The target is a response regulator from Oxalobacteraceae.

Target sequence: MSKILLVDDEVNVLNALQRALLQMLRDAPPQIETCTDPYEALKRICYCDFDLVICDYHMPQMTGGELLQALKDVAPDTVRIMLSASTEYNTVLSAINQAQAFRFISKPWDAAELEQNVRQALAQRAALAAPPPTPQELEAQRLEAEEPGLLDVKRDDDGAVIL

Starting minibinder: SNFLEIRIEEDKKEGALYVYVFLRKFSKEAFREADALGRRIARELGAKVYTYIRLDSSGRWYVVSKIV

This is the structural model for those sequences.
């Protein structure tokens, strides 16, 4: 059972997001906690593990970027998604790279986009728990890389996308 | 140790004791140790404790235990 924390200072957003996630993930319902105060969310994260945190960027007293940076330090295996009302793509993308979020989702969200990103985040979390590849699997990966195809997205030591 | 500094302040008007623990590095372990300290003090005083994590203006993380 996946455990998800939602952080947004607007209760109506938390309620709508929780409702959407429970409906779209009804095949494997997650345990969802909600929090309006980023400091309380951070305290909660110190007491228990979450698979995914979805947090708003603009919050009183602490931005979502500051919260996600603290999460990188405190709970590095928790996947981080930023949810924000975007006014400028490059400004938001820079904040995502600085906070090292797994994904960005704009408000109001598209249901299909939200589902896709959440399912990908939970899959990444599950892959972190997977056993390391065997030598046979490593050889298959090497051979796949030698064939024509799409290049993998590269990330630096901080998790930022290198273009 | 996980602690840089511990400060204790009393608010006689509110009847509260505040225990501030400044952390060398924010981690689950450091938070849990600071929380345990505040809870221990509250237990010895027969009081309730409310624990908070905060970031100060210089970028230092600290745990404050409000004991009432």
């Amino acid at each position: 059972m996946s455990k998800i924390l939602l952080v947004d200072d607007e209760v109506n957003v938390l309620n709508a997001l929780q409702r959407a996630l429970l409906q779209m993930l009804r095949d494997a319902p997650p345990q969802i906690e909600t929090c309006t105060d980023p400091y309380e969310a951070l305290k909660r994260i110190c007491y228990c593990d979450f698979d995914l945190v979805i947090c708003d960027y603009h919050m009183p007293q602490m931005t979502g970027g500051e919260l996600l940076q603290a999460l990188k330090d405190v709970a590095p295996d928790t996947v981080r998604i930023m949810l924000s009302a975007s006014t400028e793509y490059n400004t938001v993308l820079s904040a995502i790279n600085q906070a090292q979020a797994f994904r960005f989702i704009s408000k109001p969200w598209d249901a299909a986009e939200l589902e896709q990103n959440v399912r990908q985040a939970l899959a990444q979390r599950a892959a972190l728990a997977a056993p390391p590849p065997t030598p046979q699997e490593l050889e298959a990966q090497r051979l796949e890389a030698e064939e024509p195809g799409l290049l993998d997205v590269k990330r630096d030591d901080d998790g930022a996308v290198i273009l | 140790s996980n602690f840089l500094e511990i400060r204790i302040e009393e608010d006689k008007k509110e009847g509260a004791l505040y225990v501030y623990v400044f952390l060398r590095k924010f981690s689950k372990e450091a938070f849990r140790e600071a929380d345990a300290l505040g809870r221990r003090i509250a237990r010895e005083l027969g009081a309730k404790v409310y624990t908070y994590i905060r970031l100060d203006s210089s970028g230092r993380w600290y745990v404050v235990s409000k004991i009432v």

Every structure and binding outcome here is computed rather than measured.

The first step is F31I/Y52I. The binder's F31, in its first helix, rests against target K43, C46 and Y47, while Y52, in its third strand, only grazes target E40. With these replacements, the binder is predicted to bind less avidly, so the starting sequence remains the working design. I31 reaches only C46, and I52 has no steady partner. Isoleucine probably covers less of the target helix than the broad ring does, though Y52I may contribute.

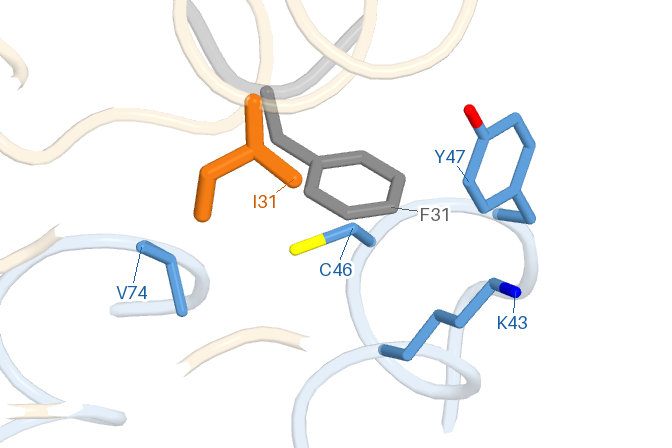
F31I beside target K43, C46 and Y47, with the old side chain gray, the new one orange and target residues blue. In every panel, a dashed line is a polar contact in that particular model; the text goes by what most predictions agree on, which may be fewer bonds.

Next comes F26Y/K28R/R54L. The binder's loop residue F26 touches target L42, C46, A70 and V74. Its helical K28 lies against target C46 and V74 and forms a salt bridge with D49, and its R54 meets target Y39. Placed in the working design, the trio shifts predicted binding sharply for the worse. No reliable bound arrangement emerges, so contacts cannot identify the cause.

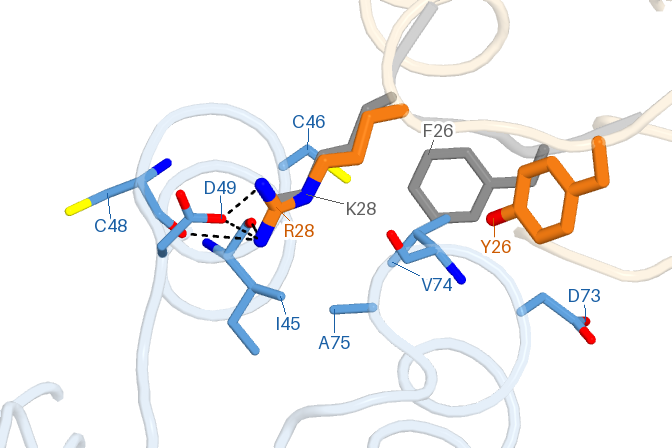
K28R and F26Y near target C46, D49, D73 and V74.

F26L/D56P replaces the same loop phenylalanine, along with a binder loop aspartate that has no steady target contact. Predicted affinity goes up, and both replacements enter the working design. L26 touches target A70 and V74, and the binder settles into a different position. Its K28 gains a hydrogen bond to the target's I45 backbone, F31 trades target Y47 for L42, and R32 picks up Y47. Binder T51 and I53 let go of target K43, while R60, Y62 and V63 in the fourth strand now meet the target. Leucine may fit the nonpolar patch better, or proline may stiffen its loop, but the effects cannot be separated.

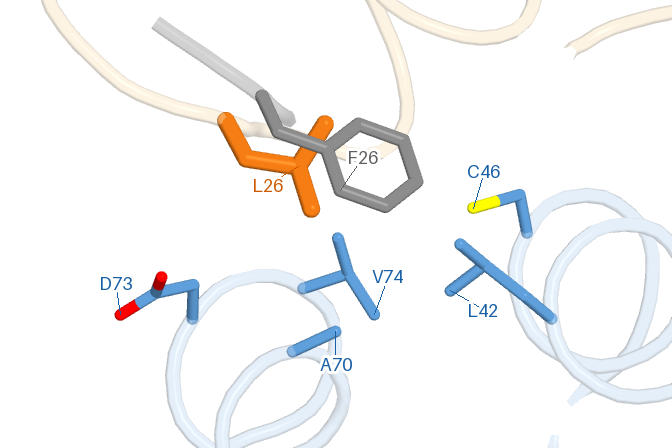
F26L among target L42, C46, A70 and V74.

L26T/V63F changes that leucine, on target A70 and V74, and binder V63, on target Y39. With this pair, the binder is expected to hold the target far less tightly. It has no dependable placement. Threonine may be too short and polar for the patch, or phenylalanine too bulky for its site.

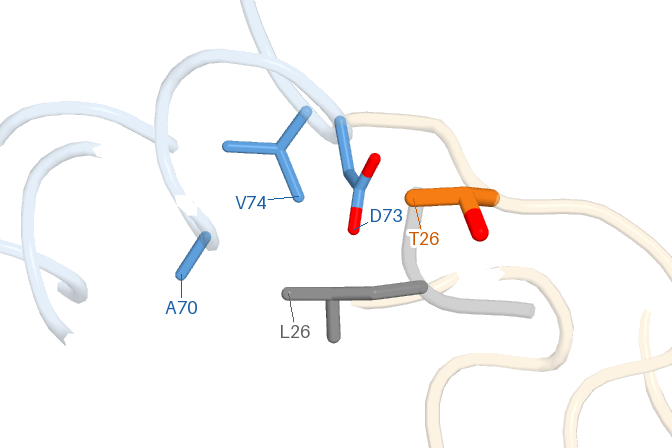
L26T beside target A70, D73 and V74.

K28G/R32S alters two binder helix residues that donate hydrogen bonds to the target backbone, K28 at I45 and R32 at C46. The change moves modelled binding strongly in the unfavorable direction. How the chains meet becomes uncertain. Plausibly, neither short residue can span the gap, and glycine also gives up the charge that pairs with target D49.

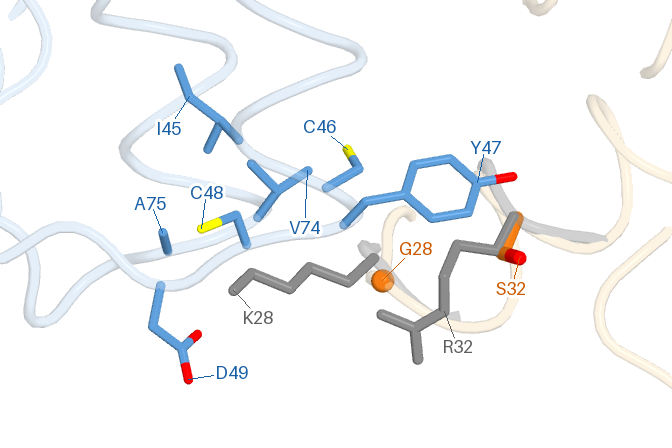
K28G/R32S overlaid on the earlier pose, near target I45, C46, Y47 and D49.

R60T/Y62V sits in the binder's fourth strand, where R60 touches target Q69 and pairs with D73, and Y62 covers target L42 and A70. Computed affinity drops steeply. The binder repositions, with T60 hydrogen bonding to target E66 and V62 touching target Y39. Binder R39 also ends up near target K43. Repulsion between those positive charges and the loss of the aromatic ring may both count.

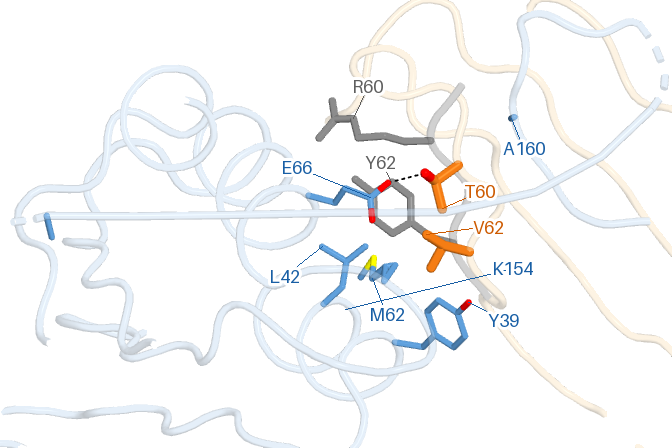
R60T/Y62V near target Y39, L42, M62 and E66, with the old binder overlaid on the new pose.

K28R/D35F/Y62N revisits the binder's lysine by target D49 and its tyrosine on target L42 and A70. It also changes helical D35, which forms a salt bridge with target K43 and a hydrogen bond with Y47. With all three, the binder is predicted to bind far less avidly. No trustworthy complex results, perhaps because phenylalanine cannot make the polar bonds and asparagine poorly suits a nonpolar surface.

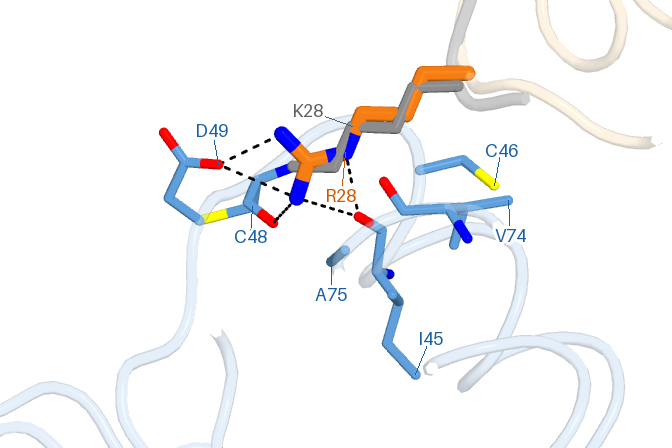
K28R near target I45, C46, C48 and D49.

In K28L/F31I, the binder's outgoing lysine bonds to target I45 and D49, and its phenylalanine lies across target L42, K43 and C46. In the working design, the pair sets predicted binding back a long way. The bound geometry is unresolved, but leucine cannot make lysine's polar bonds, and isoleucine probably covers less surface than the ring.

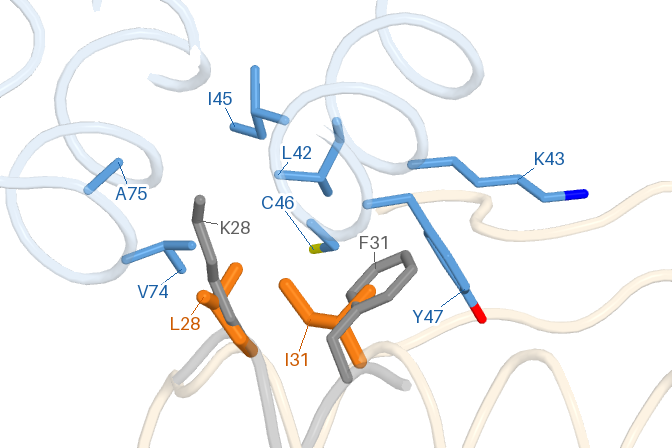
K28L/F31I beside target L42, K43, I45 and C46.

I6V/R60L combines a residue in the binder's first strand, which has no steady target partner, with the arginine that meets target Q69 and D73. Predicted affinity is about flat, and the working design stays as it is. Neither V6 nor L60 makes a lasting contact, suggesting that the salt bridge to D73 is dispensable. That points toward Y62V as the costlier half of R60T/Y62V, though threonine and leucine need not behave alike.

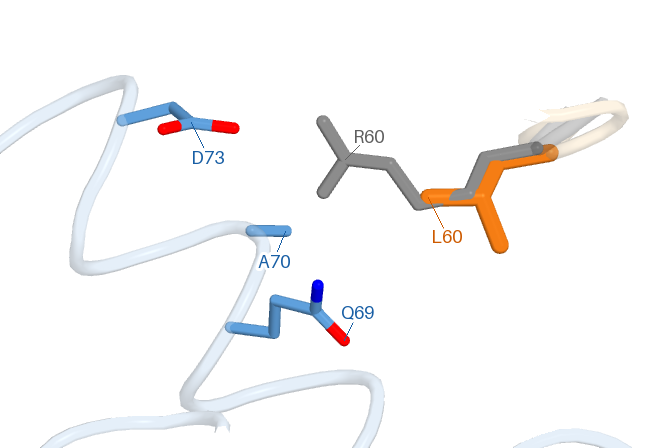
R60L beside target Q69, A70 and D73.

F31A/Y62P replaces two binder rings that both touch target L42. With these replacements, the binder is expected to bind much more weakly, and its position cannot be pinned down. Alanine offers little packing surface, and proline may additionally disrupt the strand's backbone hydrogen bonds.

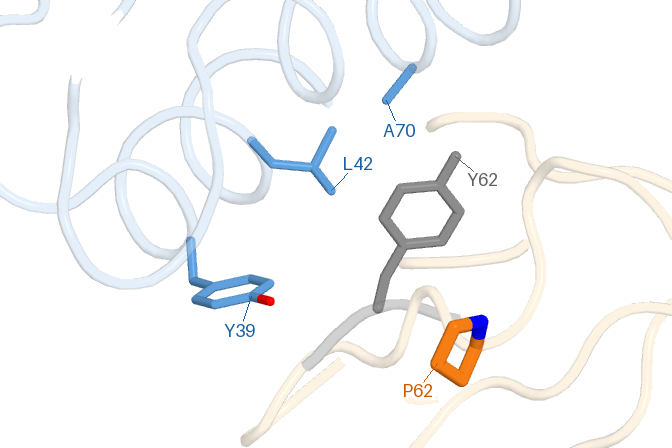
Y62P overlaid on the earlier pose, near target Y39, L42 and A70.

K28L/D35L changes the binder residues that form salt bridges with target D49 and K43, respectively. Introduced together, they shift computed binding heavily for the worse. No convincing arrangement appears. Leucine generally suits a helix, so the likelier problem is the loss of complementary charges and hydrogen bonds.

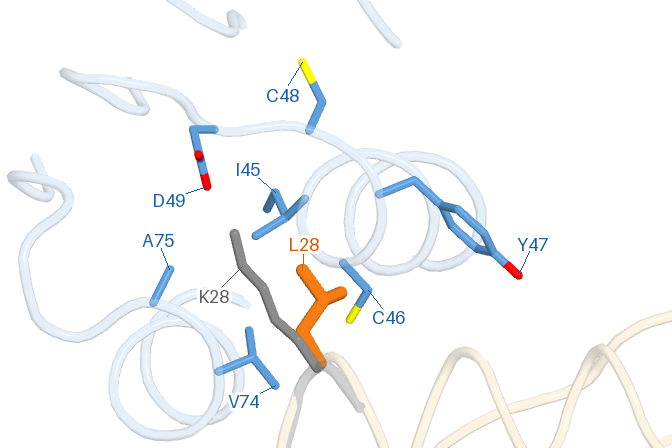
K28L overlaid on the earlier pose, near target I45, C46, D49 and V74.

S27T/K28E involves a binder loop serine that just brushes target V74, and the lysine paired with target D49. Modelled affinity falls a long way. There is no reliable complex to inspect, but glutamate would put a negative charge near D49, plausibly turning attraction into repulsion.

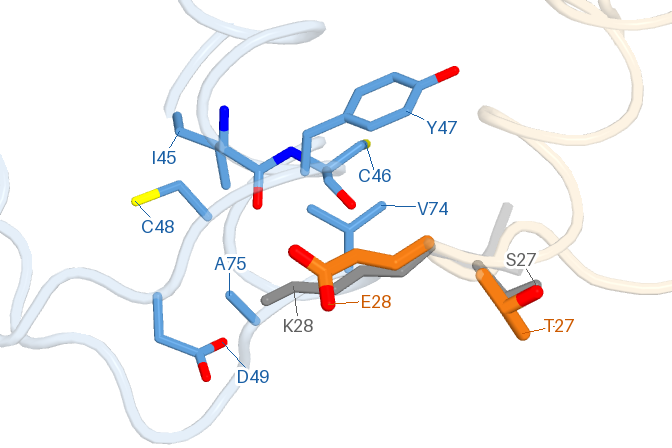
S27T/K28E overlaid on the earlier pose, near target C46, D49 and V74.

F31Y/Y62F adds a hydroxyl to the binder ring on target L42, K43 and C46, and removes one from the ring on L42 and A70. With this exchange, the binder is predicted to bind far less avidly. Y31 adds target Y47 to its contacts, and F62 touches target Y39, L42 and M62. However, binder D35 and R60 lose their salt bridges, and binder R39 approaches the like charge of target K43. Poorer charge pairing around K43 may outweigh the added packing.

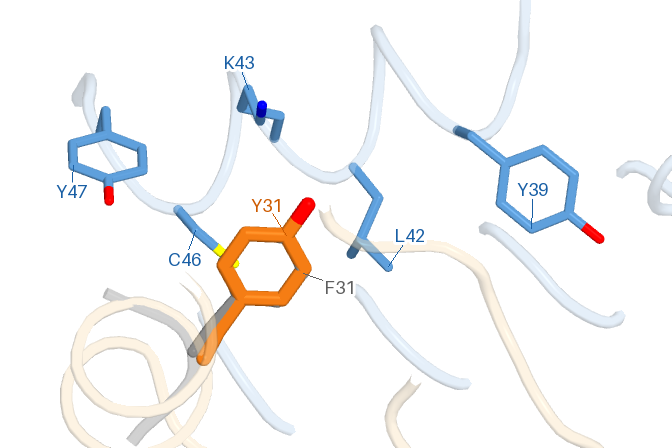
F31Y among target L42, K43, C46 and Y47.

K28R/F31G changes two binder helix residues that both lean on target C46. Placed in the working design, it shifts predicted binding very unfavorably, leaving the interface undefined. Glycine is a plausible cause, since it removes the ring and tends to loosen helices, but this step alone cannot clear the arginine.

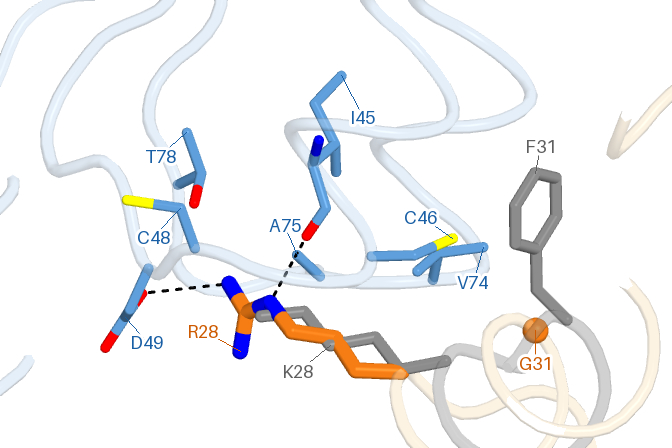
K28R/F31G near target I45, C46, D49 and V74.

K28R/R60M/W61Q replaces the binder's lysine at target I45 and D49, its arginine at target Q69 and D73, and a tryptophan that now only skims target Y39. Computed affinity rises, and all three join the working design. R28 keeps lysine's contacts and adds a hydrogen bond to the target's C48 backbone. M60 rests against target E66, Q61 still skims Y39, and binder Y62 gains target M62. Arginine's branched tip can donate hydrogen bonds in several directions, which may suit this junction of helix and loop. Still, no step isolates K28R, and its earlier combinations all fare poorly, so its companions appear to matter.

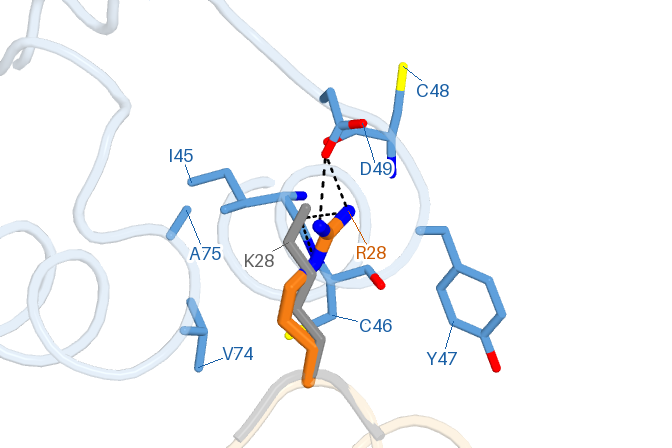
K28R beside target I45, C46, C48, D49 and V74.

L26Y/R28L/F31H changes that arginine, binder L26 on target L42, A70 and V74, and binder F31 on target L42, K43 and C46. With this trio, the binder is expected to grip the target much less firmly. No clear binding mode emerges. Leucine lacks arginine's polar bonds, and the more polar rings may suit their patches poorly.

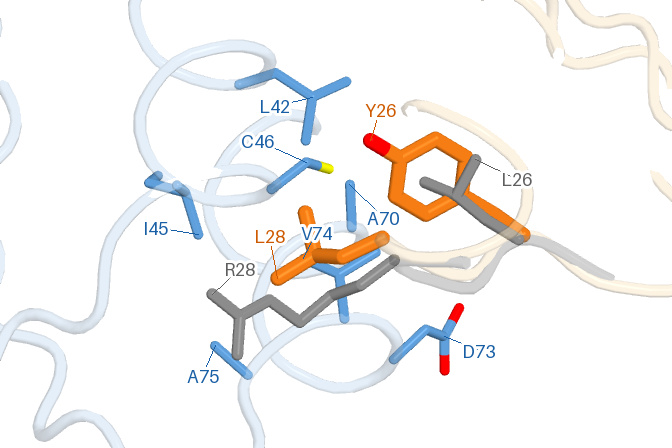
R28L and L26Y overlaid on the earlier pose, near target L42, I45, A70 and V74.

F31W/D35E/V63I enlarges three binder residues: F31 on target L42, K43 and C46, D35 bonded to K43 and Y47, and V63 on Y39. Predicted affinity is sharply down. Yet all those contacts persist, E35 also packs against Y47, and binder R28 gains a hydrogen bond to the target's V74 backbone. The contacts do not explain this result.

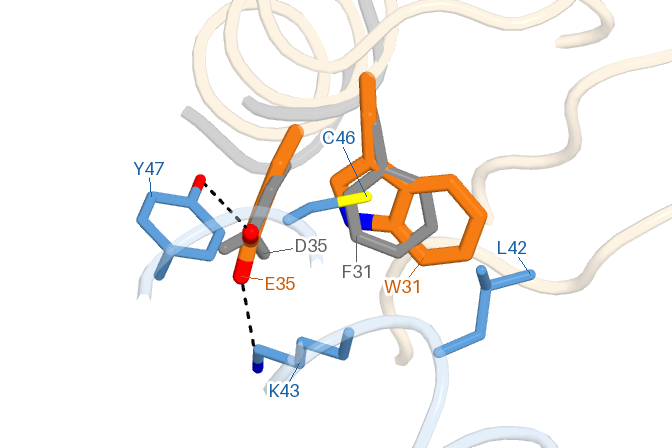
F31W and D35E beside target L42, K43, C46 and Y47.

R28F/D35W/Y62V replaces the binder's charged partners for target D49 and K43, plus its ring on target L42, M62 and A70. In the working design, the combination greatly weakens modelled binding. The binder finds no well-defined seat, probably because the new aromatics cannot form salt bridges and valine covers less than tyrosine.

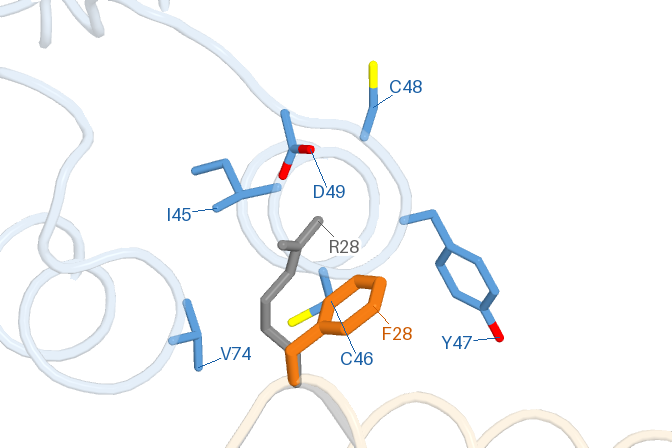
R28F overlaid on the earlier pose, near target I45, C48, D49 and V74.

Y62E/V63W changes the same binder tyrosine and the neighboring valine on target Y39. With this pair, the binder is predicted to bind far less avidly. W63 still meets Y39, but E62 only grazes it, and binder M60 loses target E66. A charged glutamate is probably a poor substitute for a ring on the target's nonpolar L42, M62 and A70.

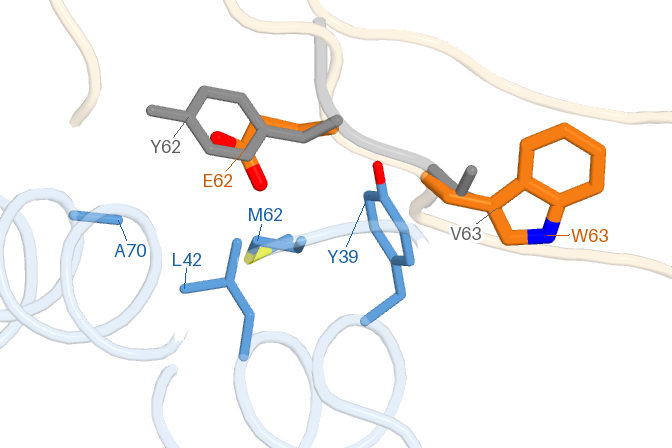
Y62E/V63W among target Y39, L42, M62 and A70.

The best design overall carries F26L/K28R/D56P/R60M/W61Q. It is predicted to bind far better than the start, with a confidently modelled interface.

Final sequence: SNFLEIRIEEDKKEGALYVYVFLRKLSREAFREADALGRRIARELGAKVYTYIRLPSSGMQYVVSKIV

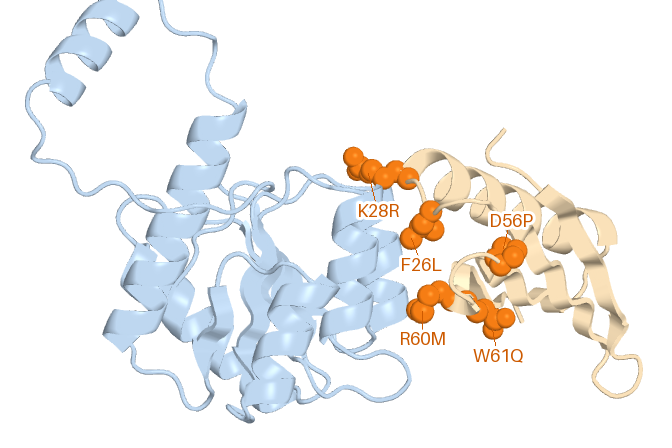
The final complex, with the target pale blue, the binder pale orange and side chains that differ from the start as orange spheres.

Against this target, the predictions favor nonpolar packing around target L42, supported by well-placed charges. On the binder, that means leucine at 26 for target L42, A70 and V74, phenylalanine at 31 for L42, K43 and C46, tyrosine at 62 for L42, M62 and A70, and valine at 63 for Y39. Binder position 28 calls for a long, positive side chain that reaches target D49 and the nearby backbone, with arginine in the best design. Binder R32 bonds to the target's C46 backbone, and binder D35 pairs with target K43 and Y47. Position 60 appears more forgiving and needs no salt bridge.

The predictions disfavor combinations that remove or reverse the charge at binder position 28, make 35 nonpolar, put a polar group at 26, or strip the rings from 31 and 62. Even conservative combinations involving 31, 35, 62 and 63 fare poorly, so added contacts alone are no sign of improvement. Because every step changes several residues, each preference for a single position remains an inference.